# Shaping a nanobody against a CYTH domain-containing protein

Target, a CYTH domain-containing protein: MTNTEIEKKFLVTSTEFLKQPHTQKKLLQGYLCSEPSRTVRIRTDGMSGYITIKGETHGITRKEYEYTIPLKDAEELIQMCNEKIVKTRHYIPMGKHTYEVDVFEDKNKGLIVAEIELESETENFIKPQWLGKEVSQDSRYYNSQLTKKPYCEWTEN

Starting nanobody: QVQLQESGGGLVQAGGSLRLSCAASGRIRSNLAMGWFRQAPGKEREFVTAINRDGSSTNYADSVKGRFTISRDNAKNTAYLQMNSLKPEDTAVYYCAGKRRSYGDLEDAPRYWGQGTQVTVSS

In silico complex, binder last:
């Protein structure tokens, strides 16, 4: 058994997802290492801190390791990062799955991206009307890459 | 499909202890992040605790911190909830939950659910 994650990533075409009851968290994060083959991310939701290591992406799968760290340490480690991501994650239930819909702020304002965890690459899932183009293989939308070239700097939108 | 089955619920007097188990079965490609939720009569379901895949990191709701301990035995694909110093307000149906991705999102985005087990704490 390996620590393998399977997820798909989509653009979001409207704010209709806000109309159903759901929870949300404001996330602040930064990267101590942003190499595509190995990222080290520090994140806080204001209540807990986390360190997450992600490996190389193969299709829509990627190894992921995540551990709780003291909130104060997370805050200090994020301050060591050159660039930060601020976003609100909305947790939108859809059948057997929950979409994690991220609404970005600051340098990434205007970007809304939905992620969904799958058991396999071929698993069926509900595609609501607000779900747009799949961008799972477009590395520009990876949070680690957004720290290097934020959405506000994209020339073609 | 992954299936989760809770056991160990029951009736206990205030101040007592109870240990819940949650066995994972089915298509387990990798260890799951696992956790516990509870729902008291007339209340919304609330997060209790979570444990990461290898058992090295945990978090707890404030209401149970210091009294409840989550652990796991990956050889048995089982998570445990040790509940000590039980209070009448701990009375609820306890649900096991699991997720393949980040355990930091388990509280808000559980993927797999058990059927629940009743815990009743009498005064």

The site spans several target strands and their loops. It combines many glutamates, including E7, E66, E100 and E117, with tyrosines Y50, Y67 and Y91 and basic K25 and R89. The nanobody meets it with its binding loops, chiefly CDR3.

Numbering is sequential along each chain, and every replacement is in the binder. All structures and binding outcomes here are computed, not measured.

## Design 1: K99R + Y103F

In CDR3, K99 forms salt bridges with target E100 and E117, while Y103 rests against target Y50, E66 and Y67 and hydrogen-bonds to T68. Once K99R + Y103F is introduced, the predicted interaction strengthens, making this the running best. R99 keeps the bridges, and F103 stays against Y50 and E66. Binder N59 now bonds to T68, perhaps making the tyrosine hydroxyl dispensable.

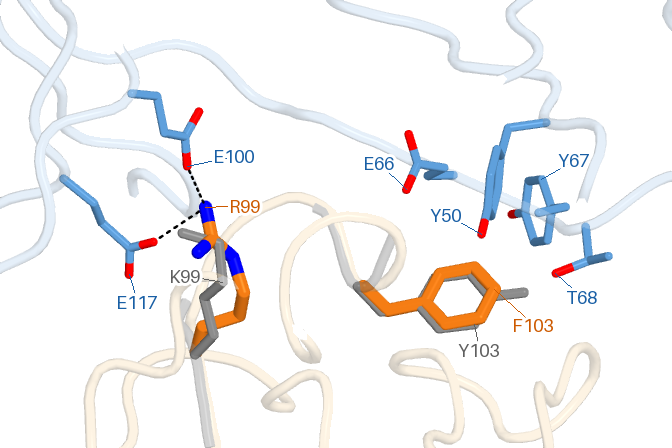
K99R + Y103F near target Y50, E66, E100 and E117, with old side chains gray, new ones orange and target residues blue. The close-ups each come from a single predicted structure, whose polar contacts are dashed; the text counts only contacts that most of the models share.

## Design 2: D54W + F103N

D54 in CDR2 grazes target Y67, and F103 lies against target Y50 and E66. The binder bearing D54W + F103N is predicted to stick less well than the running best. W54 reaches target E64 and E66, but N103 makes little contact and binder S57 and N59 lose hydrogen bonds. A small amide probably cannot fill the ring's space.

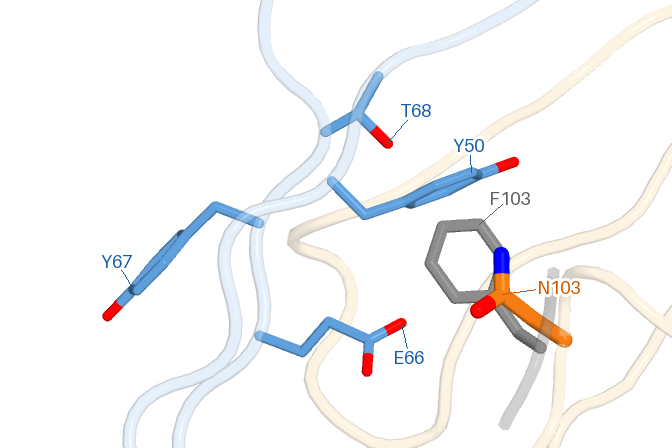
F103N beside target Y50, E66, Y67 and T68.

## Design 3: R29F + L32N + S102G

In CDR1, R29 brushes target M1 and N3 and L32 has no lasting partner; in CDR3, S102 hydrogen-bonds to target E66. The combination is modelled as binding-neutral and is not kept. Neither F29 nor N32 engages the target and G102 only skims E66, suggesting that the old side chains contribute little here.

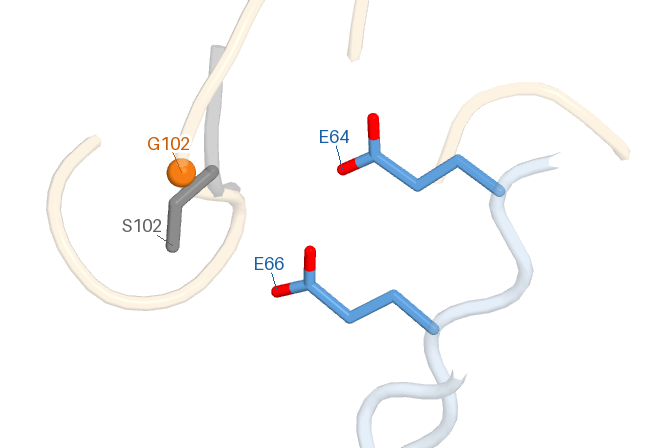
S102G beside target E64 and E66.

## Design 4: D54S + G104S

D54 lightly touches target Y67, and the backbone of G104 in CDR3 bonds to target E66. With D54S + G104S introduced, the computed interaction strengthens, and both carry forward. S54 has no stable contact, whereas S104 keeps the backbone bond, adds a side-chain bond to E66 and meets target Y50. This may explain the gain, though removing an acid near an acidic surface could also help.

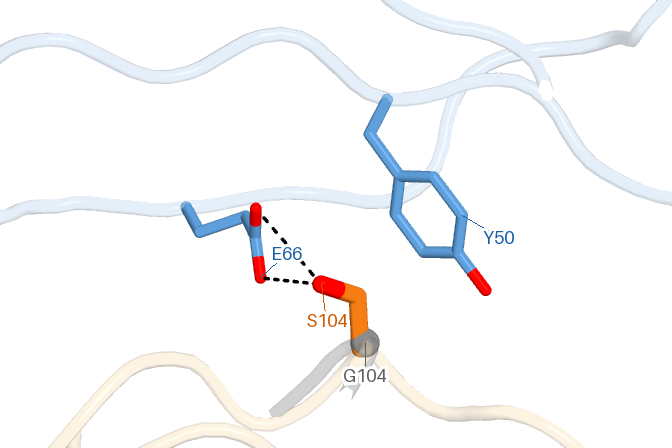
G104S beside target Y50 and E66.

## Design 5: S57I + R99D

S57 in CDR2 sits against target Y67 and bonds to the T68 backbone; R99 pairs with target E100 and E117. The binder bearing S57I + R99D is expected to stick far worse than the running best. No reliable bound arrangement emerges, so the new contacts are unknown. Repulsion between D99 and the glutamates is plausible, as is crowding by isoleucine.

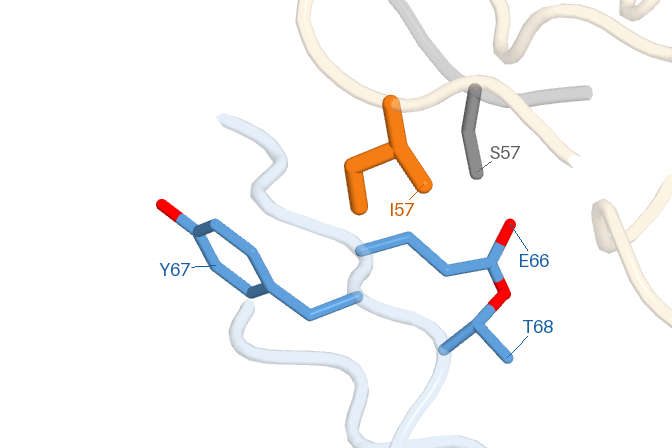
S57I with target E66, Y67 and T68.

## Design 6: F103W + D105E + D108K

Along CDR3, F103 touches target E66 and Y67, D105 engages target R89 and Y91, and D108 meets target T23, K25 and Y91. The combination is a predicted loss for binding. W103 and E105 both add contacts, but K108 retains only Y91, and binder E107 also loses its salt bridge to K25. Placing a positive charge near that lysine may outweigh the additions.

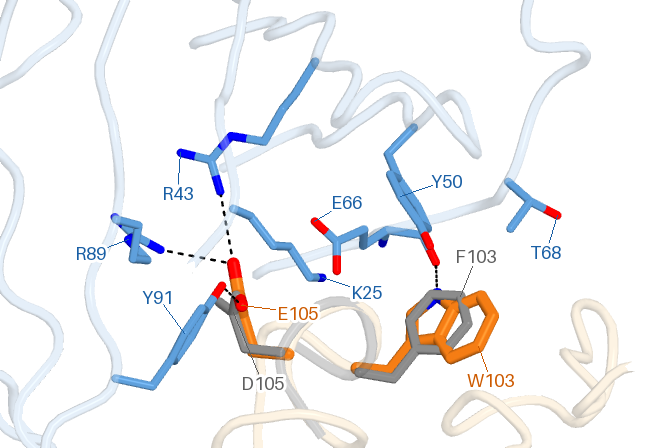
F103W + D105E among target R43, Y50, E66, R89 and Y91.

## Design 7: R29Q + R53E

R29 here bonds to the backbone of target E119, and R53 in CDR2 bonds to target N3, T4 and E64. Once R29Q + R53E is introduced, the predicted interaction persists essentially unaltered, so the running best stands. Both new residues make only glancing contact, and binder R101 loses salt bridges. New hydrogen bonds from binder S102 and R111 might compensate, but the contacts do not clearly explain this tolerance.

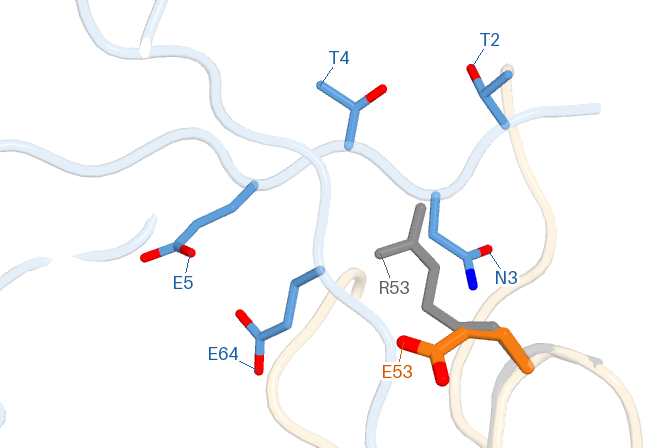
R53E near target N3, T4 and E64.

## Design 8: N59D + E107F

N59 in CDR2 hydrogen-bonds to target Y50 and T68; E107 in CDR3 pairs with target K25. The binder bearing both replacements is predicted to stick about as well as the running best and is set aside. D59 bonds to target S48 and Y50, while F107 finds no lasting partner. K25 instead bonds to the backbone of binder S104, possibly offsetting the lost bridge.

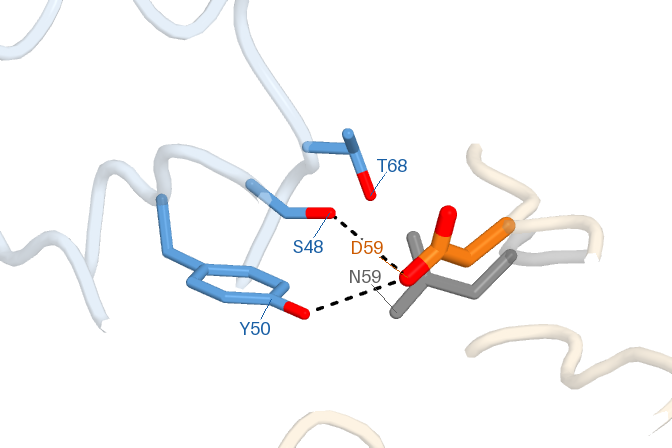
N59D beside target S48, Y50 and T68.

## Design 9: S57D + R101N

S57 contacts target Y67 and T68, while R101 in CDR3 forms salt bridges with target E5, E7, E100 and E115. S57D + R101N is a computed loss for binding. D57 still bonds to T68, but N101 only skims the surface. The likelier cause is that a short, neutral amide cannot replace arginine's reach and charge within an acidic cluster.

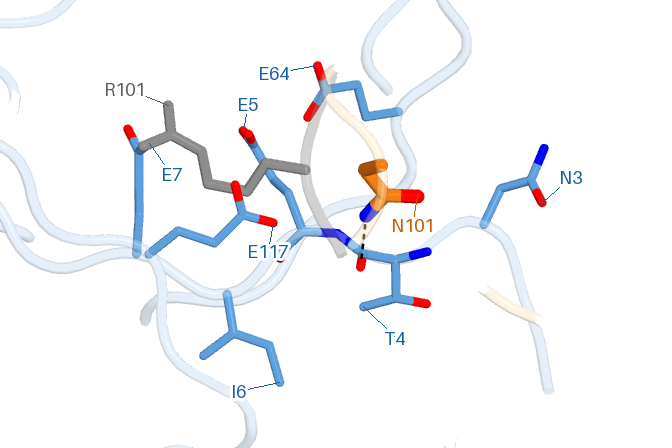
R101N near target E5, E7, E64 and E117.

## Design 10: R53K + R100G + D108Y

R53 bonds to target N3, T4 and E64. In CDR3, R100 engages target E117 and E119, and D108 contacts target T23, K25 and Y91. Once these replacements are introduced, the modelled interaction strengthens, giving a new running best. K53 forms a salt bridge with E64, G100 keeps the backbone bond to E117, and Y108 lies across T23, K25 and Y91. Binder I28, S30 and N31 also gain contacts at the target's N-terminus, perhaps because glycine leaves room, although no replacement can be credited alone.

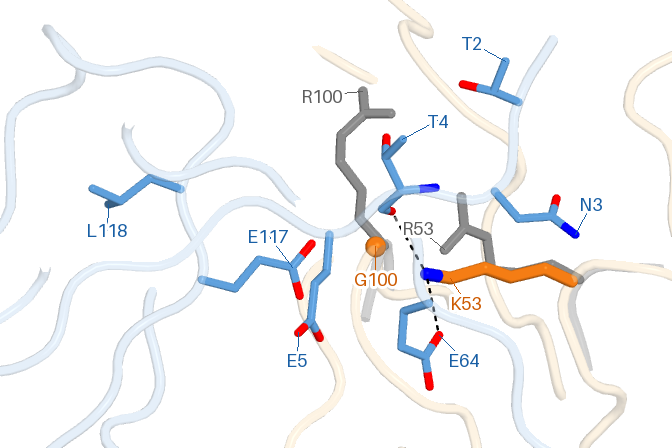
R53K + R100G near target N3, T4, E64 and E117.

## Design 11: N52Q + Y108S

N52 in CDR2 bonds to the backbone of target E66, and Y108 covers target T23, K25 and Y91. The binder bearing N52Q + Y108S is predicted to hold far less well than the running best. Q52 preserves its bond, but S108 reaches only Y91, and hydrogen bonds to the target's N-terminus disappear. Losing the ring's broad surface probably contributes.

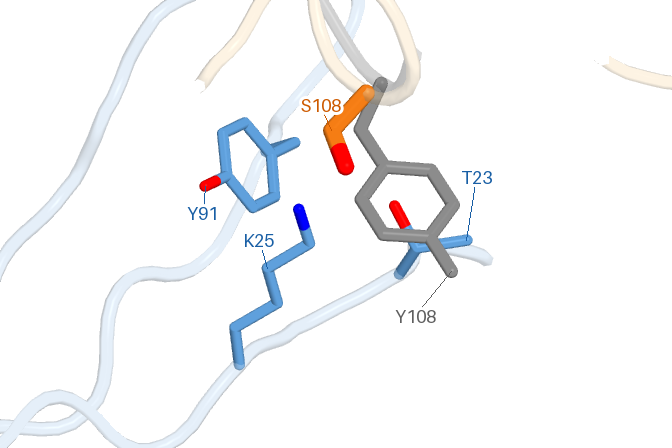
Y108S beside target T23, K25 and Y91.

## Design 12: S56R + Y112R

S56 in CDR2 grazes target Y67; Y112 in CDR3 leans on target E119 and hydrogen-bonds to it. S56R + Y112R is a large predicted loss for binding. R56 remains peripheral and R112 forms a salt bridge with E119, yet binder S30 and N31 lose their bonds to the target's N-terminus. An attractive charge pair apparently cannot repay disruption elsewhere.

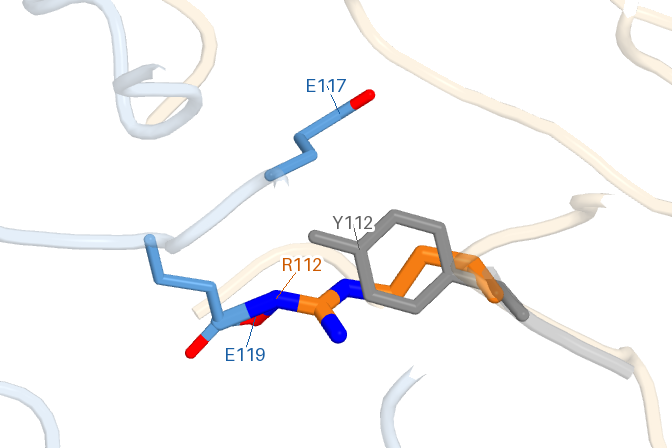
Y112R beside target E117 and E119.

## Design 13: G100R + S102H

The G100 backbone bonds to target E117, and S102 rests on target E66. With G100R + S102H introduced, the predicted interaction weakens. R100 adds contacts with target T4, I6 and E119, and H102 reaches target E64, but CDR1 trades away several contacts for others. The added bulk may disturb that loop's fit.

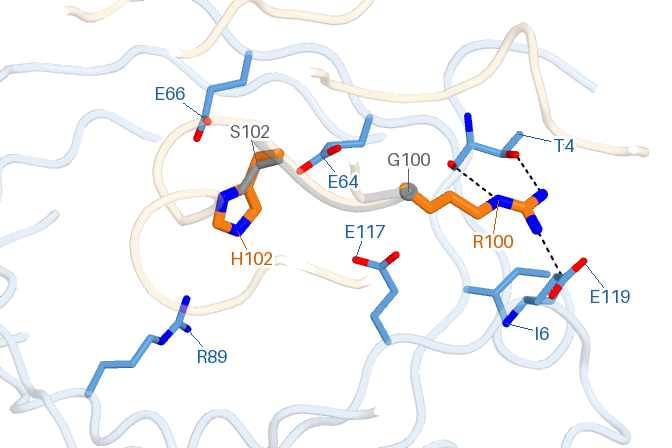
G100R + S102H among target T4, I6, E64, E66 and E117.

## Design 14: N52K + S102D + Y108E

N52 and S102 both contact target E66, while Y108 spans target T23, K25 and Y91. The binder bearing these replacements is expected to stick far worse than the running best. K52 keeps the bond to the E66 backbone, and D102 and E108 pair with target R43 and K25, respectively. Repulsion between D102 and E66, the missing ring and lost CDR1 bonds may outweigh those pairs.

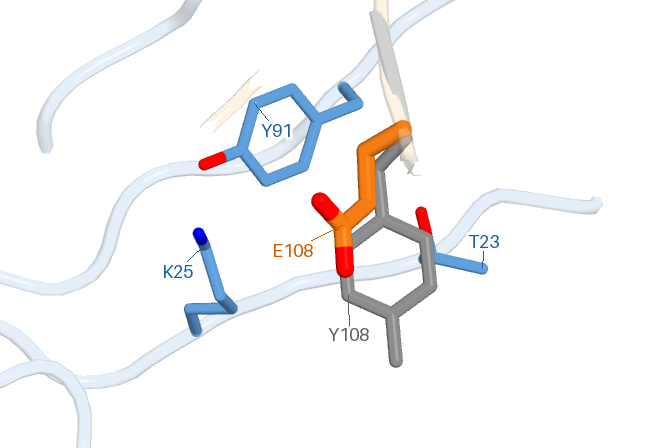
Y108E beside target T23, K25 and Y91.

## Design 15: N59Y + Y108I + R111K

N59 bonds to target Y50 and T68, Y108 covers target T23, K25 and Y91, and R111 in CDR3 engages target H97, E117 and E123. The combination is a large computed loss for binding. I108 keeps the same partners and K111 still pairs with E123, but binder positions 59, 111 and 112 lose hydrogen bonds. Those losses could explain the decline.

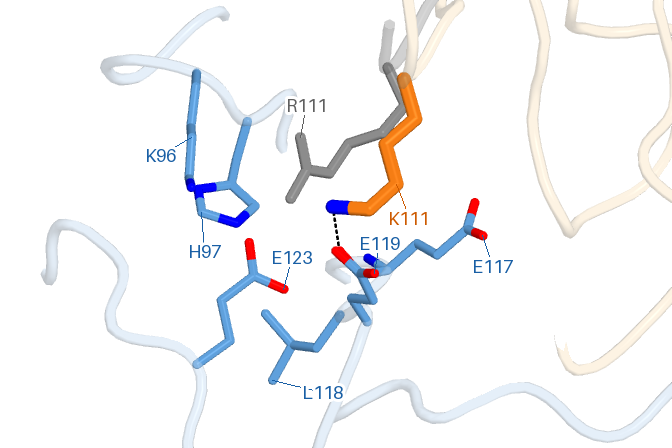
R111K near target H97, E117, E119 and E123.

## Design 16: S56A + D105M

S56 brushes target Y67; D105 pairs with target K25 and R89 and hydrogen-bonds to Y91. Once S56A + D105M is introduced, the modelled interaction weakens sharply. A56 settles against Y67, M105 merely rests on Y91, and CDR1 bonds are again lost. Uncharged methionine probably cannot satisfy this basic patch.

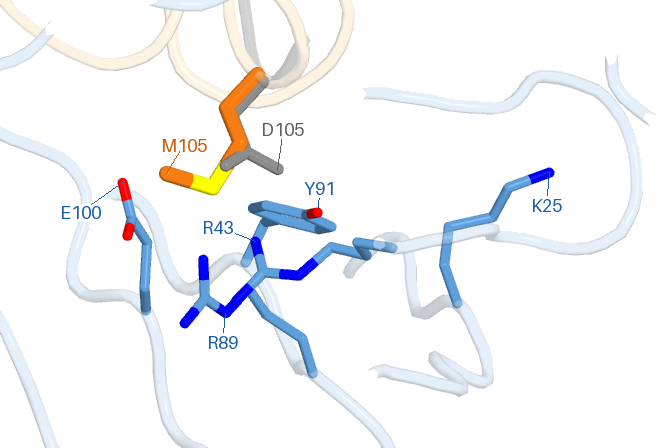
D105M near target K25, R89 and Y91.

## Design 17: S102Y + F103S

S102 touches target E66, and F103 nestles against target Y50, E66 and Y67. The binder bearing S102Y + F103S is predicted to stick far worse than the running best. Y102 reaches target T52, K54 and E64, and S103 bonds to E66, but position 103 leaves the tyrosines and CDR1 loses contacts. A ring at 102 seemingly cannot substitute for one at 103.

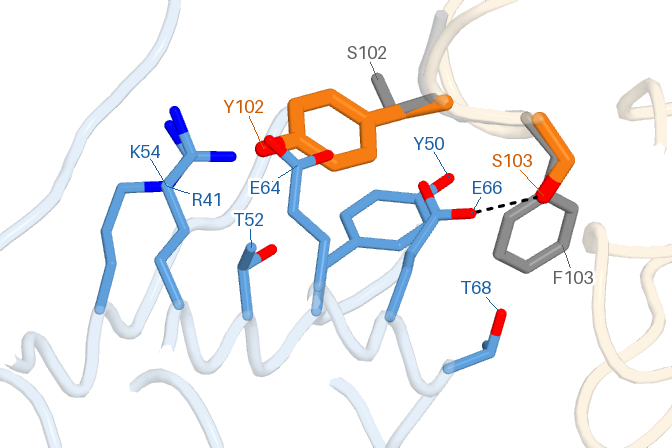
S102Y + F103S among target Y50, T52, K54, E64 and E66.

## What the predictions favor

Design 10 is the overall best, carrying R53K + D54S + K99R + R100G + Y103F + G104S + D108Y, and is predicted to bind far better than the start.

Final nanobody: QVQLQESGGGLVQAGGSLRLSCAASGRIRSNLAMGWFRQAPGKEREFVTAINKSGSSTNYADSVKGRFTISRDNAKNTAYLQMNSLKPEDTAVYYCAGRGRSFSDLEYAPRYWGQGTQVTVSS

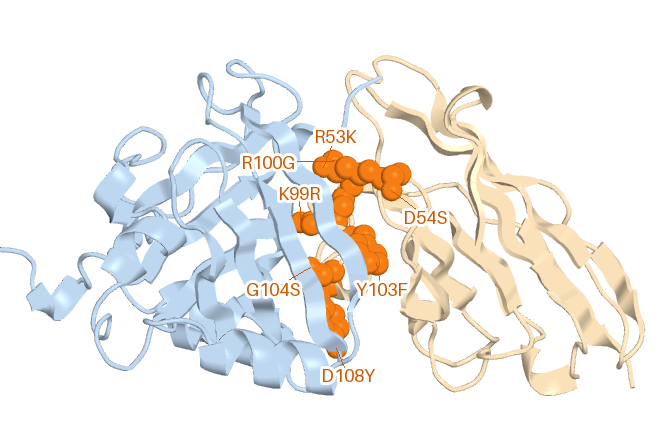
The final complex, with the target pale blue, the binder pale orange and side chains that differ from the start as orange spheres.

Because replacements always come in groups, preferences at single positions remain inferences. The predictions favor a CDR3 that matches charge locally: arginines at 99 and 101 for the target's glutamates, and aspartate at 105 for target K25 and R89. They also favor phenylalanine at 103 and tyrosine at 108 against the target's tyrosines, with small residues at 100, 102 and 104. Binder S30, N31, N52, S57, N59, R111 and Y112 supply the surrounding hydrogen bonds.

The predictions argue against removing those rings or charges, putting acids at binder positions 99 or 102, or adding bulk at 100 or 102. They also caution against buying a new salt bridge at the expense of CDR1's hold on the target's N-terminus.